User: The target is a CheW-like domain-containing protein from Nitrospirota, possibly a single domain of it, and the binder is a 63-residue minibinder.

Target sequence: MDEDTRFLILSLDGDSYALPISRLQEITVPRDIHKDDGLSTLFEGAVEYRGRPIPVLNPKKVLNLAGKPGGVLLVVKGAKGPLGVLADEVREIIESNQKPAPVPAGVMDRGIRVFRGLIRHKGELILLLNEDGLVQ

Starting design: DREKRRRNRVLLRILSVFFYKNKGKKLDYEGIKKKYREDMKKEIPGDITDEEIERIFDEAASQ

How does the design sit on the target?

Model: It uses two helices. On helix 1, V10, I14, V17 and F18 cover a nonpolar target surface that includes L63, V103, V107, F115, L125 and L127. Nearby, binder R9 and R13 form salt bridges with target D15, binder R6 with target E124, and binder E3 with target R120. On helix 2, K35, Y36, D39, M40 and E43 follow the target segment from P102 to V107. These structures and all the binding effects that follow are computed, not measured.

User: What does R6→Q + V17→I do on helix 1?

Model: Predicted affinity is about the same, so the starting design remains the parent sequence. Glutamine gives up the salt bridge to target E124 but hydrogen-bonds to the backbone of target L125, possibly an even trade. Isoleucine meets target L63 and F115, as valine does.

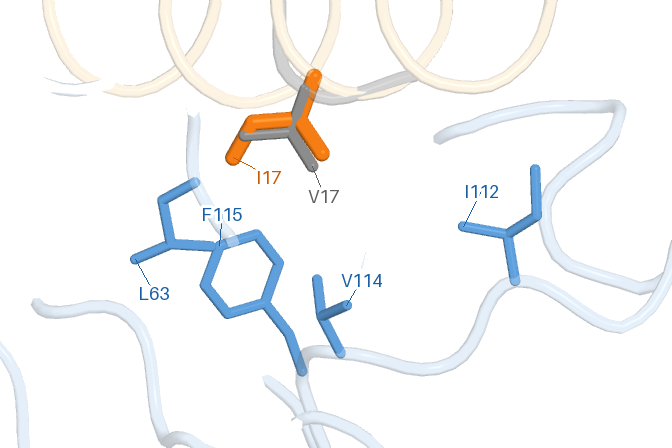
V17→I near target L63, I112, V114 and F115, with the old side chain gray, the new one orange and target residues blue. These views use one predicted model apiece and draw its polar contacts as dashes; some don't hold up in repeat predictions, and the text doesn't count them.

User: What about Y20→F?

Model: This replacement is predicted to be harmless, without a gain, and is not kept. Removing the hydroxyl from this helix 1 residue costs a hydrogen bond to the backbone of target K61, while the ring still rests on target N64. That bond apparently contributes little.

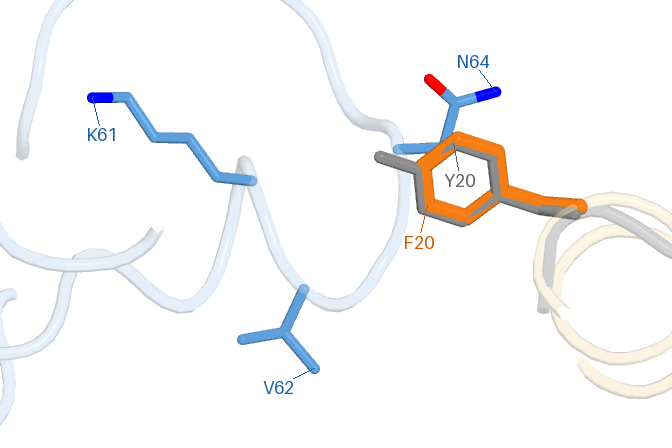
Y20→F beside target K61, V62 and N64.

User: And R13→A + F18→M?

Model: Predicted affinity falls sharply, and the parent sequence stays. In the parent's helix 1, R13 pairs with target D15 and lies against target L65 and L127, while F18 meets target V107, R110 and I112. The variant cannot be placed reliably, so its contacts are unknown. Losing the long charged side chain, the aromatic ring or both could be responsible.

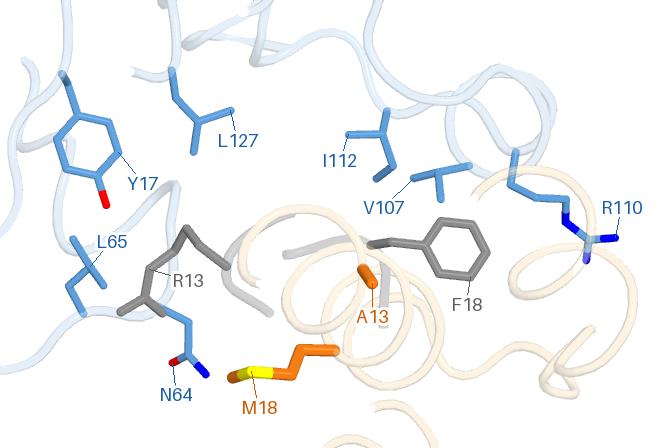
R13→A + F18→M laid onto the parent's pose, with target Y17, N64, L65, V107, R110, I112 and L127.

User: How does Y36→F + E43→Y fare on helix 2?

Model: It is predicted to bind more tightly and becomes the parent sequence. F36 keeps tyrosine's contact with target P104 but not V107, Y43 takes over from glutamate against target P102, and binder I44 now reaches target L118. Aromatic rings often stack well on proline, which may help here, though neither replacement can be credited alone.

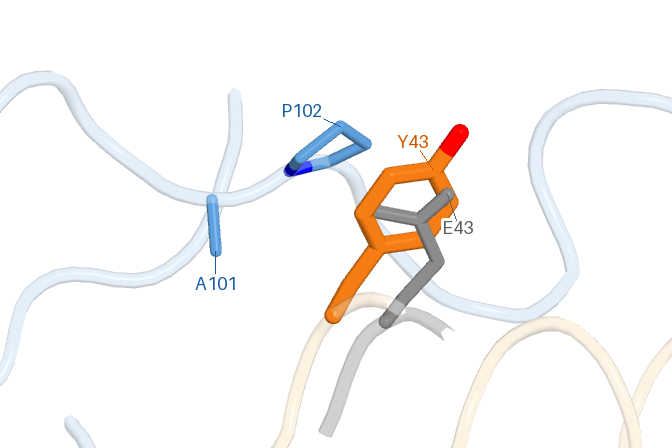
E43→Y beside target A101 and P102.

User: What does Y20→F do in this new parent sequence?

Model: Again predicted affinity hardly moves, and tyrosine stays. Here either ring simply lies against target N64, so the hydroxyl seems dispensable in this setting too.

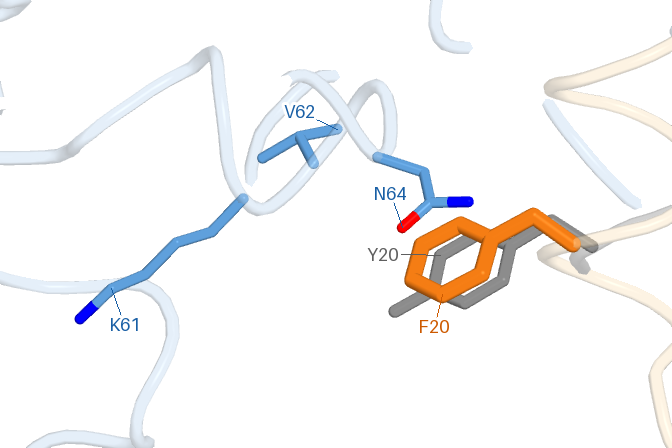
Y20→F with target K61, V62 and N64.

User: And F36→I?

Model: It is an equally good predicted binder and is not adopted. The ring's contact with target P104 gives way to a faint touch on target A105. Binder P45 gains target R120, while binder I44 loses target L118, and these shifts may offset each other.

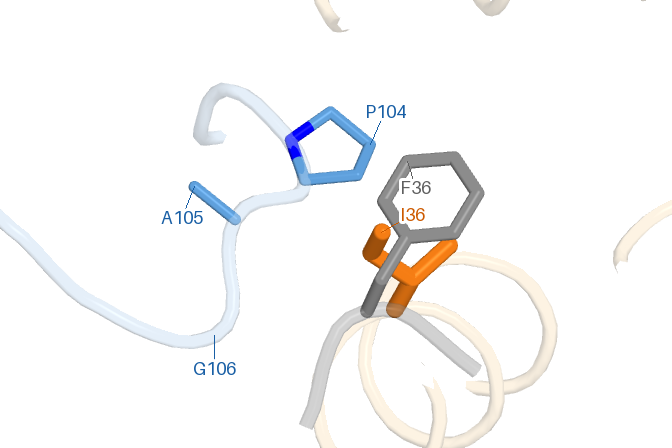
F36→I near target P104, A105 and G106.

User: What happens with V10→L?

Model: The design is predicted to bind more weakly, so valine stays. From helix 1, valine touches target L127, whereas leucine also reaches L118, L125 and I126 on the target's strands. Meanwhile, binder I44 loses target L118. The larger side chain may crowd this spot, so touching more of the target need not mean fitting it better.

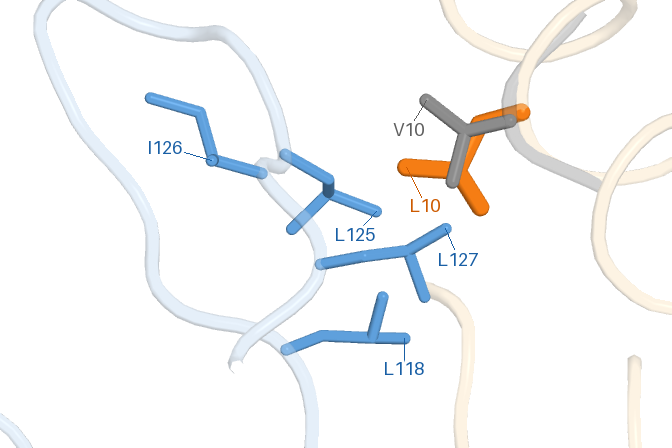
V10→L against target L118, L125, I126 and L127.

User: How about reversing a charge with E3→R?

Model: Predicted affinity rises, and R3 joins the parent sequence. Near the start of helix 1, glutamate only grazes target G123, and arginine lightly brushes target K122, G123 and E124. Such faint contacts explain little, but a positive charge may suit the neighborhood of acidic E124 better than a negative one.

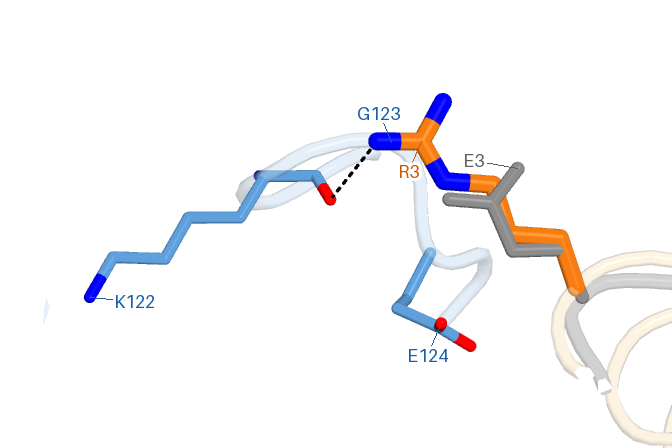
E3→R near target K122, G123 and E124.

User: What does K25→R do in the binder's loop?

Model: It is predicted to be neutral and is left out. Lysine has no lasting contact with the target, while arginine reaches target R110. Repulsion between the two positive charges may cancel whatever that contact offers.

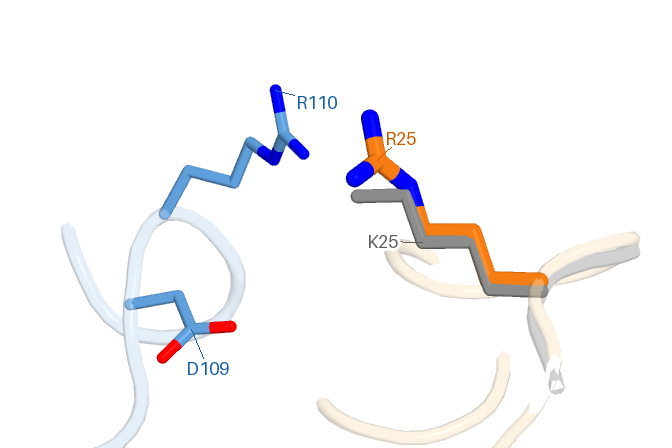
K25→R near target D109 and R110.

User: And F18→Y?

Model: Predicted binding is about as tight as before, so F18 remains. Phenylalanine lies against V107 and M108 in a target helix, and tyrosine keeps only M108. The site appears to tolerate a hydroxyl without rewarding it.

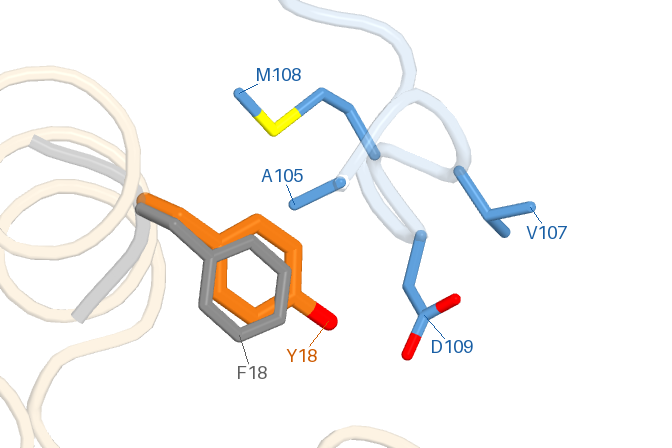
F18→Y beside target A105, V107, M108 and D109.

User: What comes of a round with R9→N + D39→I?

Model: This is a far poorer predicted binder, and both replacements are dropped. On helix 1, the short, neutral asparagine loses arginine's salt bridge to target D15. On helix 2, isoleucine still touches target P104 but cannot make aspartate's hydrogen bond to the backbone of target A105. Binder I44 also leaves target P104 and L118, although binder F18 and L27 gain target R110. Either lost polar interaction could matter, and this round cannot separate them.

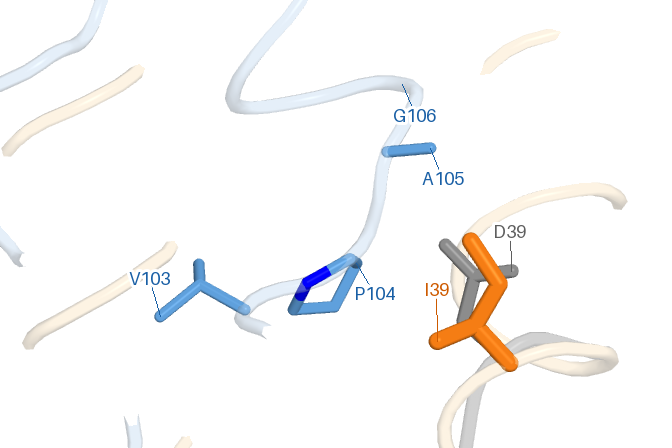
D39→I beside target V103, P104, A105 and G106.

User: And Y20→L + F36→Y?

Model: The pair is predicted to be harmful, so the parent sequence stands. Leucine keeps the contact with target N64, while tyrosine at 36 keeps target P104 but loses A105. Binder R13 gains hydrogen bonds to the backbone of target L63 and N64, yet binder I14 and I44 both lose target L118, and I44 also loses target P104. Looser nonpolar packing may be the cause, arising from either replacement or both.

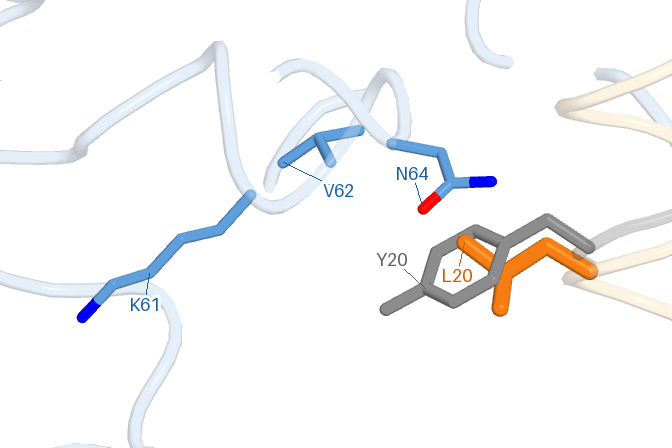
Y20→L near target K61, V62 and N64.

User: What about R6→K?

Model: Predicted affinity holds level, and R6 is retained. Both side chains touch target E124, with lysine adding a salt bridge, and binder K35 gains target G106. Since glutamine was also tolerated in an earlier pair, position 6 seems undemanding.

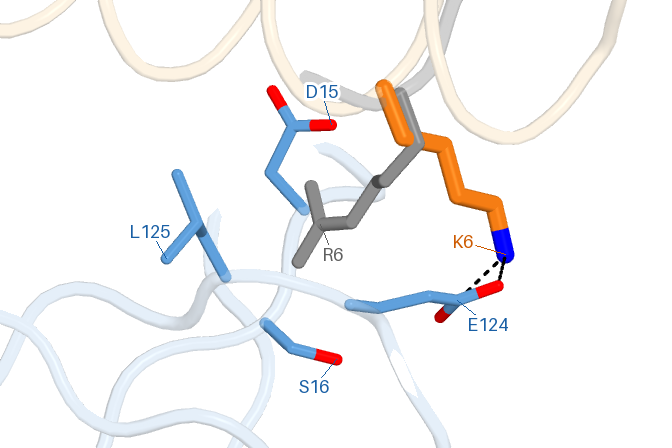
R6→K with target D15, S16, E124 and L125.

User: How does M40→I fare?

Model: It is predicted to be helpful and enters the parent sequence. Both side chains sit on target P104 from helix 2. Elsewhere, binder K35 gains target A105 and M108, and binder F18 gains target D109. The branched, less flexible isoleucine may seat the helix more snugly along this target loop.

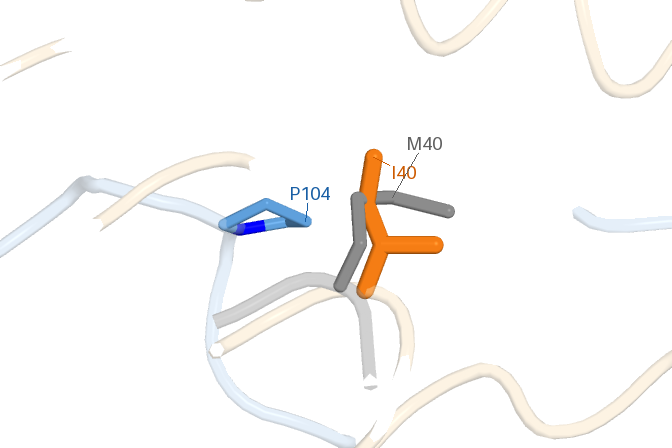
M40→I against target P104.

User: What does D28→N change?

Model: Predicted binding is essentially unchanged, and D28 stays. Neither residue at this loop position makes a persistent contact with the target, which probably explains why the charge matters little.

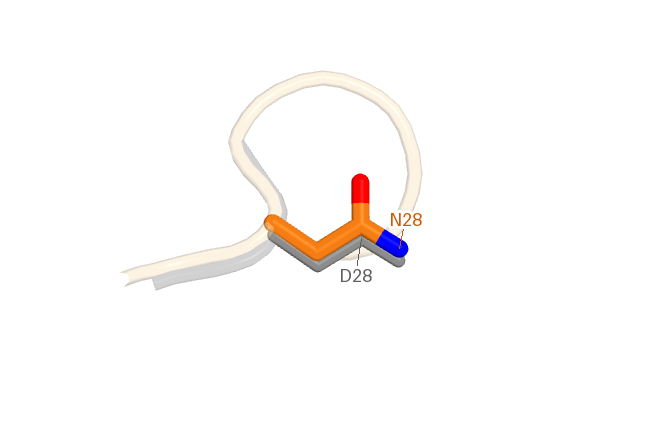
D28→N, with no target residue close enough to be drawn.

User: And G31→A?

Model: It is predicted to bind about equally well and is not carried forward. Glycine and alanine both just skim target M108 from helix 2, and binder R6 loses its contact with target E124. Alanine generally favors a helix more than glycine does, but no benefit shows here.

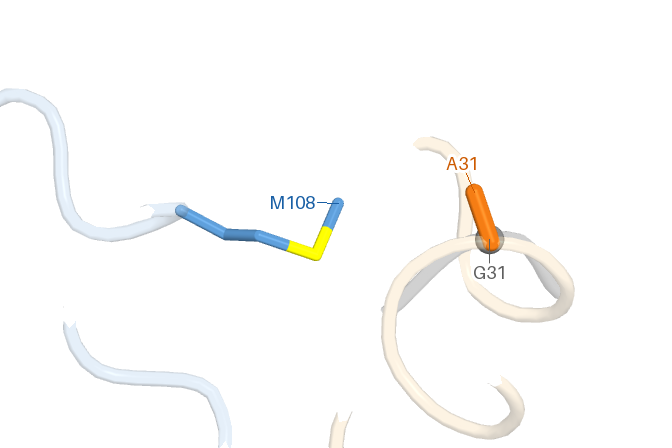
G31→A near target M108.

User: Which design is best overall?

Model: The one carrying E3→R + Y36→F + M40→I + E43→Y. It is a far better predicted binder than the starting design, and its interface is modelled with confidence.

Final sequence: DRRKRRRNRVLLRILSVFFYKNKGKKLDYEGIKKKFREDIKKYIPGDITDEEIERIFDEAASQ

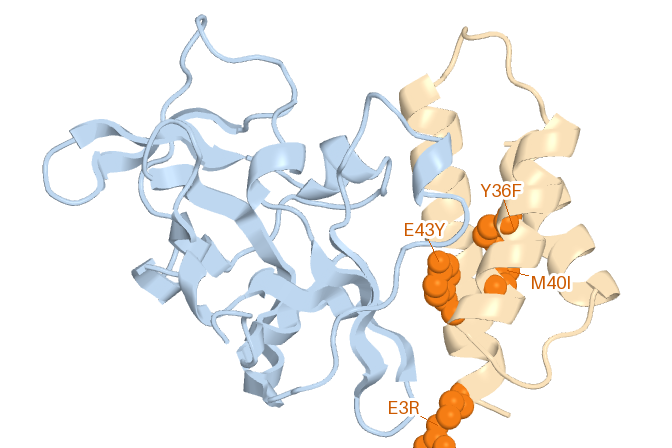
The whole final complex, with the target pale blue, the binder pale orange and the side chains that differ from the start as orange spheres.

User: What does this target want from a binder?

Model: The predictions favor a nonpolar face on helix 1, with V10 and I14 on target L127, V17 on target L63 and F115, and an aromatic ring at 18 beside target M108. Alongside it, binder R9 and R13 pair with target D15. Arginine is preferred to glutamate at binder position 3, near the target's K122 to E124 stretch.

On helix 2, they favor nonpolar and aromatic side chains over the target's prolines: F36 and I40 on target P104, and Y43 on target P102. Binder D39 adds a hydrogen bond to the backbone of target A105, and binder I44 spans target P104, L118 and L125.

They argue against enlarging binder V10 to leucine, and against R13→A + F18→M, R9→N + D39→I and Y20→L + F36→Y, though the blame within each pair is unresolved. Conservative replacements at binder positions 6, 25, 28 and 31, or removal of the Y20 hydroxyl, are predicted to make little difference.